# Editing a nanobody against an HPt domain-containing protein from Bacteroidota

Target sequence: MEQPNLNYIKELSGGDAGFEKKLIGVVQTELPQEIAEYEGNMNDSAFAKAAENVHKIKHKLGIVGLEKGYELAIAYEDELKEGKSTLKEEFDSILTAVIHFIKDL

Starting nanobody (both chains numbered sequentially): QVQLVESGGGLVQAGGSLRLSCAASGSTSDFFMMGWYRQAPGKQRELVATINDDGLKLYADSVKGRFTISRDNAKNTVYLQMNSLKPEDTAVYYCRHSDPGSKSGKQYWGQGTQVTVSS

Backbone model:
């Protein structure tokens, strides 16, 4: 099973601990706000705006090492642009896992 | 497939400036993280700067305040403006694209462009 992790951040940084801290901090600051906006837009059935939120969120999923979660988010962003939301439950599950992960960093 | 072509390297006197360009081509849908790395002779390759598709910029401490990374999404090109150059900035500079969604964590590297700063 895929779990959030720091492998991508470590690979990108090449061992630069200052860079790692900066990138982790960006995720911790931005992701909760992006999720809140996403949830608001989904509650309003504003799927085009929700797709914009998913675009930003998927990058944070990739940063925290969720390769399958990143690919799911690509498909989810695309279907939201077409007015479909079939991947919502799976995507929201991933968000729950990531939020718990980043709180413990 | 993604191809990265760097340009703009050369010889410059200390205190001078150079602007590096990295043009990306191929499948462009996932240009998530672009960056510049450098390698001086006998040293390990090190991170210089990164930029994502939303314009988030991060810099190594050694270049902060002197180098600026930027991106032109319409041209799929990333730039590195290097000001106040020092001899210790001498290195081969590499452009990199990193896509977290691929199974192998696919990374694409350019062939590099030489920057030489004379004292």
């Amino acid at each position: 099973m895929e779990q959030p992790n720091l492998n991508y951040i470590k690979e990108l940084s090449g061992g630069d601990a200052g860079f790692e801290k900066k990138l982790i901090g960006v995720v911790q600051t931005e992701l909760p706000q992006e999720i809140a906006e996403y949830e608001g837009n989904m509650n309003d059935s504003a799927f085009a705006k929700a797709a914009e939120n998913v675009h930003k969120i998927k990058h944070k999923l990739g940063i925290v090492g969720l390769e399958k979660g990143y690919e799911l988010a690509i498909a989810y962003e695309d279907e939201l642009k077409e007015g479909k939301s079939t991947l919502k439950e799976e995507f929201d599950s991933i968000l729950t896992a990531v939020i718990h992960f980043i709180k413990d960093l | 497939q993604v191809q990265l072509v760097e340009s703009g390297g050369g010889l410059v006197q200390a205190g001078g400036s150079l602007r590096l360009s990295c043009a990306a081509s191929g499948s462009t849908s996932d240009f998530f993280m672009m960056g510049w790395y450098r390698q001086a002779p006998g040293k390990q390759r090190e991170l210089v700067a990164t930029i994502n598709d939303d314009g988030l910029k991060l810099y190594a401490d050694s270049v902060k305040g002197r180098f600026t990374i930027s991106r032109d999404n319409a041209k799929n090109t990333v730039y590195l403006q290097m000001n106040s150059l020092k001899p210790e900035d001498t290195a081969v500079y590499y452009c990199r694209h990193s896509d977290p969604g691929s199974k192998s964590g696919k990374q694409y590297w350019g062939q590099g462009t030489q920057v030489t700063v004379s004292s």

All structures here are computed, and each change in binding reflects how a model rates that variant's interface, not a measurement.

## Pro100 to Ile

Can isoleucine replace Pro100 in the binder's CDR3, which rests against the target's Tyr8, Gly62 and Tyr70?

The variant ranks worse than the starting design, which remains the incumbent, the best so far. Ile100 meets the target's Gly62, Gly65 and Glu67 but leaves both tyrosines, suggesting that proline's compact ring fits better.

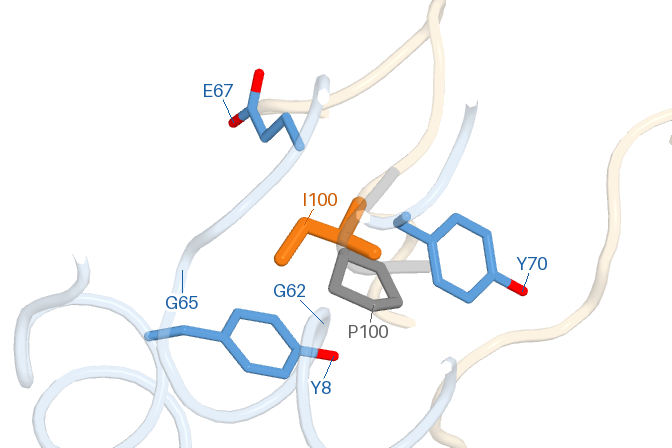
Pro100 to Ile near the target's Tyr8, Gly62 and Tyr70, with the old side chain gray, the new one orange and target residues blue. Dashes in these pictures mark polar contacts in a single prediction; the text goes by what most predictions agree on, which may be fewer bonds.

## Pro100 to Ile, Lys103 to Arg

What if Ile100 comes with arginine replacing Lys103, which only grazes the target's Glu67?

Predicted binding weakens. Arg103 finds no lasting partner, while Ile100 keeps the target's Tyr8 this time but again misses Tyr70.

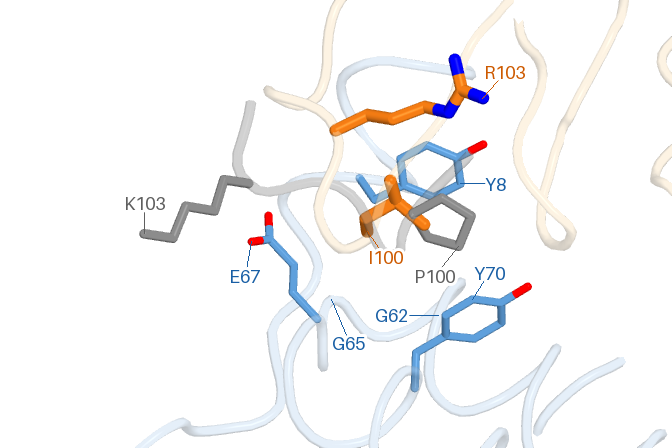
Pro100 to Ile and Lys103 to Arg, with the target's Tyr8, Glu67 and Tyr70.

## Leu58 to Val

CDR2's Leu58 lies against the target's Phe19 and Leu23. How does valine compare?

It ranks worse. Val58 touches the target's Phe19 and Lys22 but not Leu23, so it is probably too short to cover this hydrophobic patch.

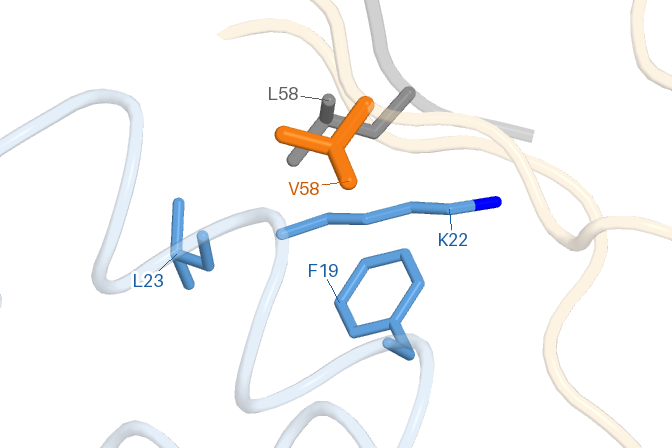
Leu58 to Val beside the target's Phe19, Lys22 and Leu23.

## Phe32 to Met

What does methionine do in place of CDR1's Phe32, which contacts the target's Tyr8, His59 and Ile63?

The ranking hardly moves, and the incumbent stays. Met32 keeps the target's His59 and trades the other partners for Tyr70, apparently an even exchange.

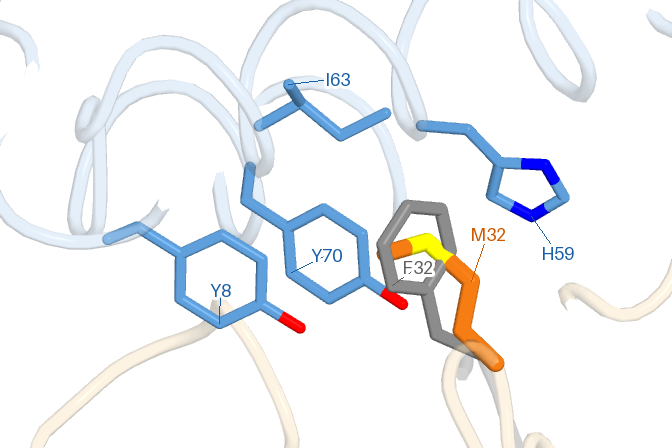
Phe32 to Met among the target's Tyr8, His59, Ile63 and Tyr70.

## Ser98 to His, Gly101 to Leu

In CDR3, Ser98 hydrogen-bonds to the target's Tyr8, and Gly101 skims its Glu67, Tyr70 and Glu71. What do larger residues bring?

Predicted binding is essentially unchanged, so neither edit is kept. His98 makes a backbone hydrogen bond with the target's Tyr8 and reaches Glu11 and Leu12, while Leu101 leans on Tyr70 and Glu71. Added contact alone does not lift the ranking.

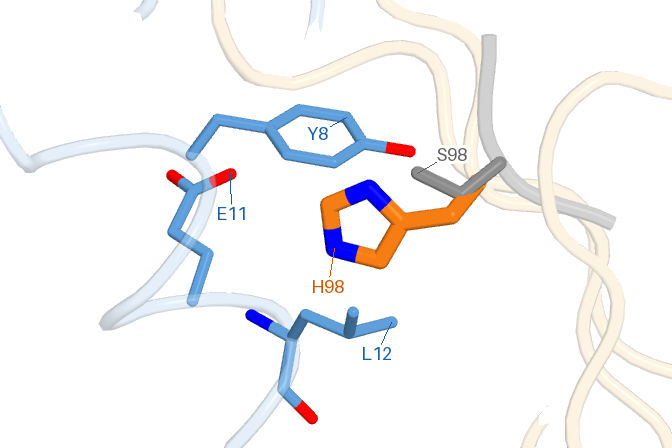
Ser98 to His beside the target's Tyr8, Glu11 and Leu12.

## Tyr59 to Arg, Pro100 to Ile

The binder's Tyr59 has a backbone hydrogen bond to the target's Lys22, and Pro100 touches Tyr8, Gly62 and Tyr70. What follows from changing both?

The pair is predicted to diminish binding. Arg59 preserves the backbone bond, but Ile100 again lacks the target's Tyr70, a plausible cost shared by all three isoleucine variants.

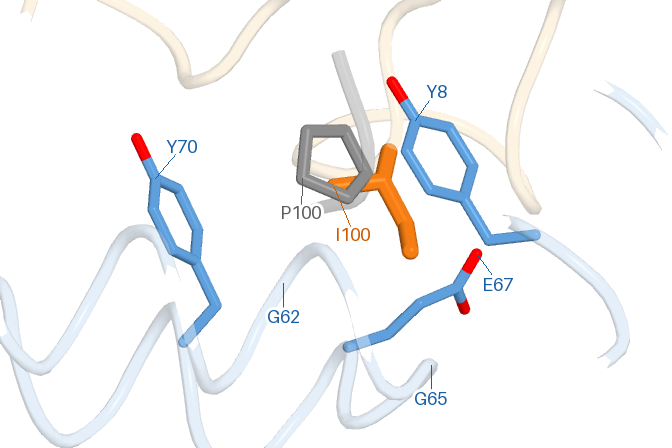
Pro100 to Ile with the target's Tyr8, Gly62, Glu67 and Tyr70.

## Phe31 to Ile, Ser98 to Ile

The binder's Phe31 has no persistent contact, while Ser98 bonds to the target's Tyr8. How does isoleucine fare at both?

This variant ranks better and becomes the incumbent. Ile31 also stays clear of the target, whereas Ile98 settles against its Leu12. That hydrophobic pairing may explain the gain, though neither edit is tested alone. The binder's Asp54 also now forms a salt bridge with the target's Lys56, close to the acidic Glu30 and Glu34.

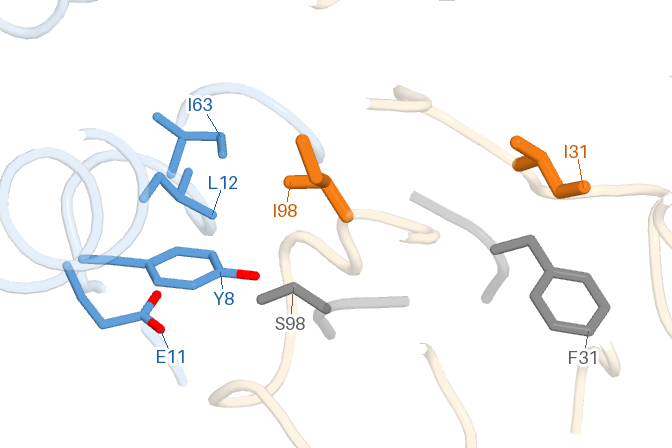
Ser98 to Ile and Phe31 to Ile, with the target's Tyr8, Glu11, Leu12 and Ile63.

## Lys103 to Pro

The binder's Lys103 still only brushes the target's Glu67. What happens with proline?

The design is predicted to bind more tightly, and Pro103 joins the incumbent. Its ring nestles against the target's Tyr8, Gly65 and Glu67, and may also stiffen CDR3 in a suitable shape.

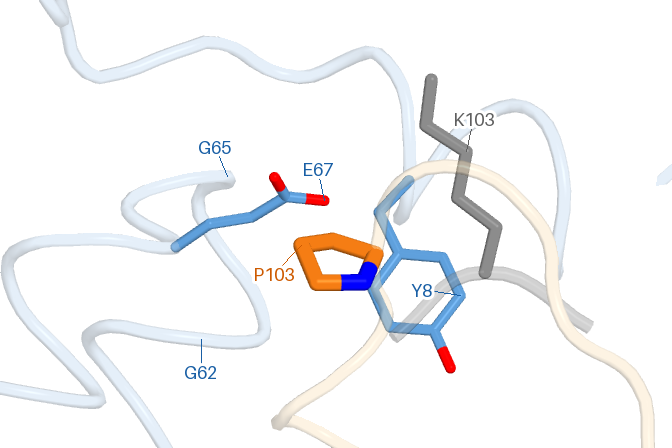
Lys103 to Pro near the target's Tyr8, Gly65 and Glu67.

## Met33 to Asp, Pro103 to Gly

In the incumbent, Met33 has no regular partner, and Pro103 contacts the target's Tyr8, Gly65 and Glu67. What do aspartate and glycine change?

Predicted binding weakens sharply. Asp33 hydrogen-bonds to the target's Tyr8, but Gly103 retains only a faint touch on Glu67. Losing the ring and placing a charge at the interface could both contribute.

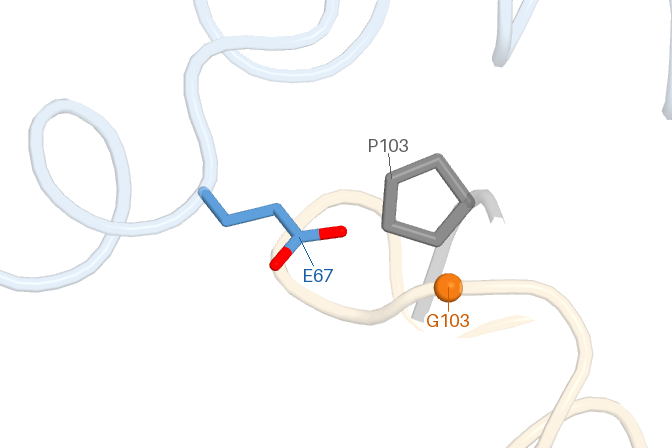
Pro103 to Gly near the target's Glu67, with the old binder laid onto the new pose.

## Ile98 to Val, Asp99 to Glu

The binder's Ile98 touches the target's Leu12, and Asp99 has a backbone hydrogen bond to Tyr8. How do two conservative swaps fare?

They rank far worse. The binder shifts on the target, with Val98 leaving Leu12 for Tyr8 and Glu99 losing the backbone bond. CDR2 loses contacts too, suggesting that small CDR3 changes can reseat the whole nanobody.

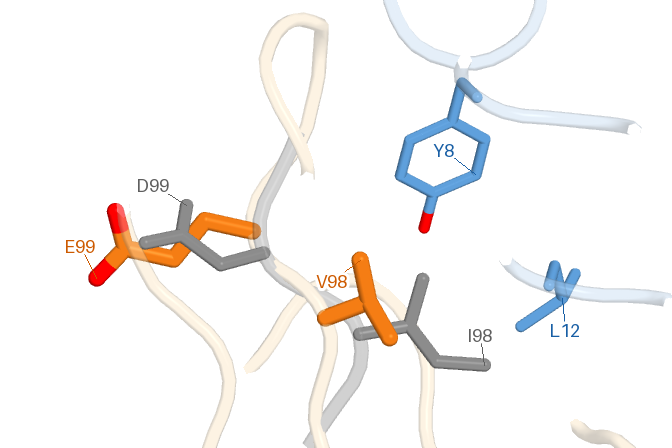
Ile98 to Val and Asp99 to Glu by the target's Tyr8 and Leu12, with the old binder laid onto the new pose.

## Asn52 to Leu, Tyr59 to Phe

CDR2's Asn52 lightly touches the target's Glu30, and Tyr59 makes its backbone bond to Lys22. What if both become nonpolar?

The variant is predicted to bind more weakly. Leu52 merely skims the target's Val26, Phe59 loses the Lys22 bond, and the binder's Ala60 leaves Phe19. These losses seem to outweigh new hydrogen bonds from the binder's Asp30 to the target's His55 and His59.

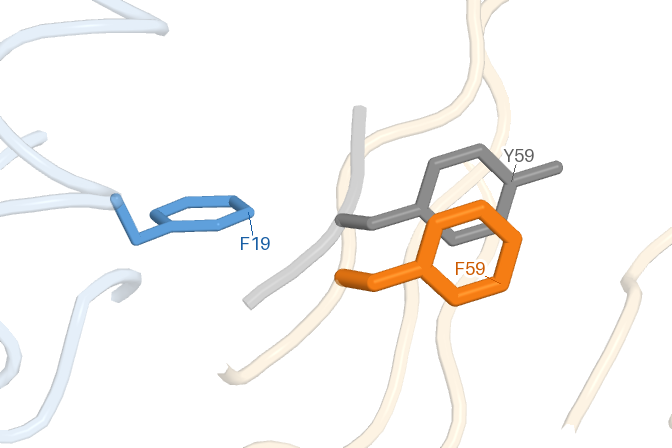
Tyr59 to Phe with the target's Phe19.

## Thr50 to Met, Arg96 to Phe

The binder's Thr50 sits against the target's Phe19, and Arg96 forms a salt bridge with Glu11. What comes of hydrophobic replacements?

The pair is predicted to diminish binding greatly. Met50 reaches the target's Leu23, but the binder's Leu58 loses that contact, and Phe96 finds no stable partner. The missing salt bridge is a likely cause, though crowding by methionine may contribute.

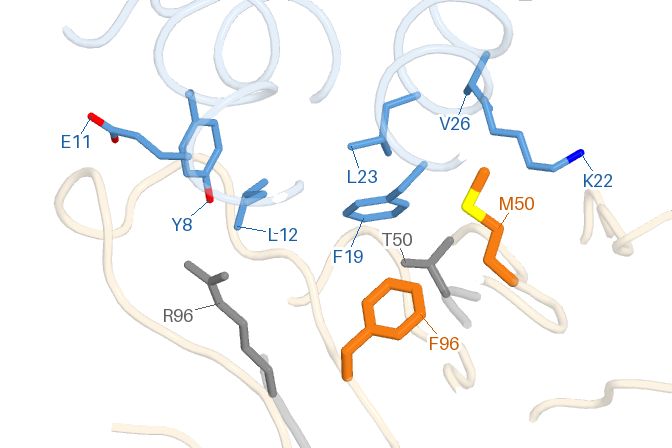
Thr50 to Met and Arg96 to Phe, with the target's Glu11, Phe19 and Leu23.

## Pro103 to Gly

What does glycine alone do where the binder's Pro103 meets the target's Tyr8, Gly65 and Glu67?

It ranks worse. Gly103 only brushes the target's Tyr8, consistent with a role for proline's ring. The drop is smaller than when Asp33 accompanied it, so that edit probably carried its own cost.

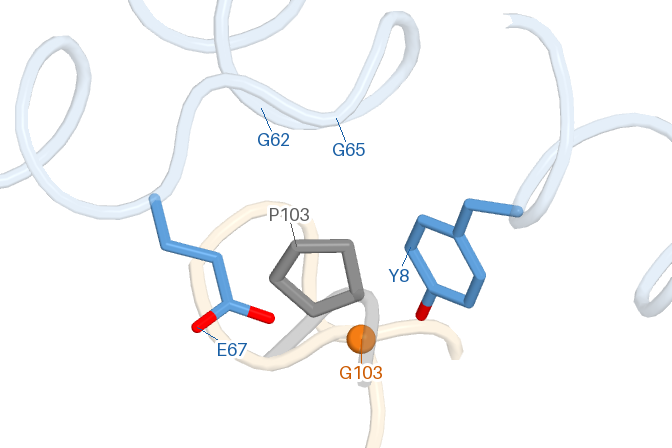
Pro103 to Gly near the target's Tyr8, Gly65 and Glu67.

## Ile98 to Phe, Ser104 to Lys

The binder's Ile98 contacts the target's Leu12, while Ser104 hydrogen-bonds to Glu67 through backbone and side chain. How do bulkier residues behave?

Predicted binding is much weaker. Phe98 keeps the target's Leu12, but Lys104 loses the bonds to Glu67 despite its opposite charge, and the binder's Pro100 leaves Gly62. Either edit could be unsettling the loop.

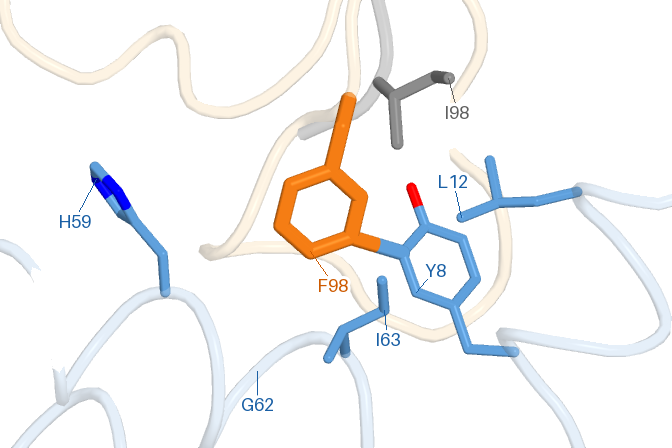
Ile98 to Phe among the target's Tyr8, Leu12, His59 and Ile63.

## Asp99 to Gly, Ser104 to Gly

The binder's Asp99 and Ser104 hydrogen-bond to the target's Tyr8 and Glu67, respectively. What happens without their side chains?

The design ranks far worse. Gly99 keeps its backbone bond, but Gly104 disengages, and the binder's Asp53 loses its bond to the target's His59. Lost anchoring and a floppier CDR3 are both plausible reasons.

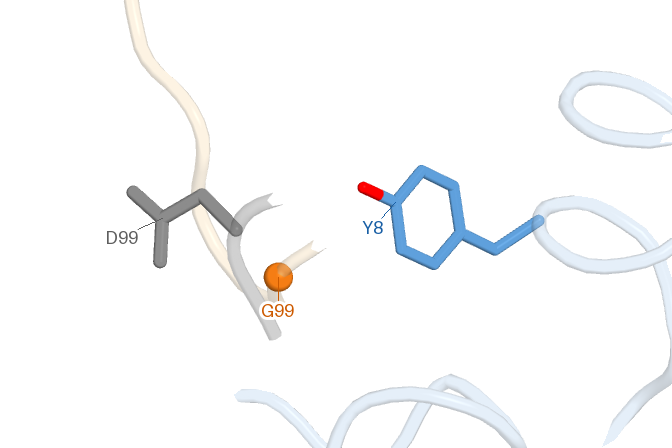
Asp99 to Gly beside the target's Tyr8.

## Asp54 to Gly, Leu56 to Thr

CDR2's Asp54 pairs with the target's Lys56 near Glu30 and Glu34, while Leu56 lies against Val26. What do smaller residues do here?

They are predicted to strengthen binding, and both enter the incumbent. Gly54 gives up the salt bridge but removes a negative charge near the two glutamates. Thr56 keeps the target's Val26 and hydrogen-bonds to Glu30, as the binder's Asn52 now does. Reduced repulsion and new bonds may both help, since the edits are not separated.

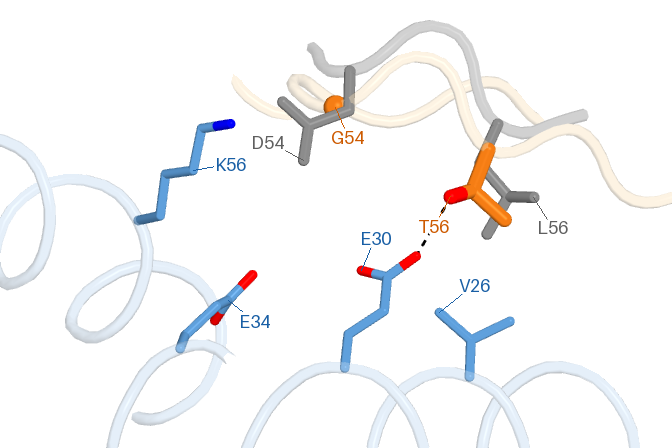
Leu56 to Thr and Asp54 to Gly, with the target's Val26, Glu30, Glu34 and Lys56.

## What this target wants from a binder

The best design overall carries Ile31, Gly54, Thr56, Ile98 and Pro103. It ranks far better than the start, and its modelled interface is confident.

Final nanobody: QVQLVESGGGLVQAGGSLRLSCAASGSTSDIFMMGWYRQAPGKQRELVATINDGGTKLYADSVKGRFTISRDNAKNTVYLQMNSLKPEDTAVYYCRHIDPGSPSGKQYWGQGTQVTVSS

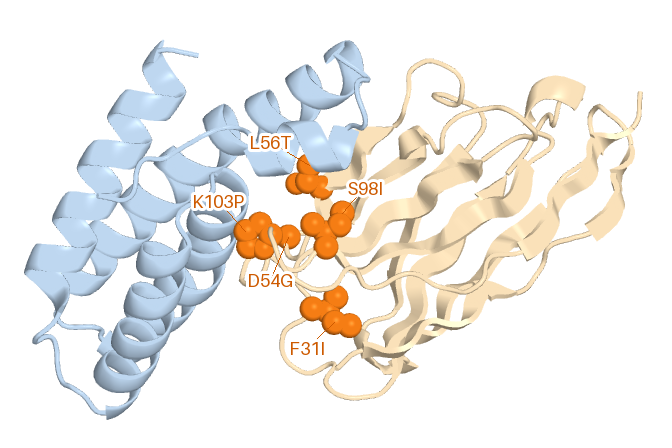
The final complex, with the target pale blue, the binder pale orange and side chains that differ from the start as orange spheres.

The predictions favor nonpolar cover for the target's Phe19, Leu23 and Val26, chiefly from the binder's Leu58, with Leu47, Thr50 and Ala60 joining at Phe19. Near the target's Glu30, they favor uncharged hydrogen-bonding residues such as the binder's Asn52 and Thr56, with no acid at 54.

In CDR3, they favor Ile98 against the target's Leu12, Pro100 against Gly62 and Tyr70, and Pro103 against Tyr8 and Glu67. The binder's Arg96 and Asp61 supply salt bridges to the target's Glu11 and Lys22. Around the target's His59, the binder's Asp30 and Asp53 provide hydrogen bonds, and position 32 accepts phenylalanine or methionine.

The predictions disfavor shortening the binder's Leu58, replacing Pro100 with isoleucine or Pro103 with glycine, and probably placing aspartate at 33. Changes to the binder's Arg96, Asp99 or Ser104 also call for caution: every such variant ranks far worse, although each carries a second edit.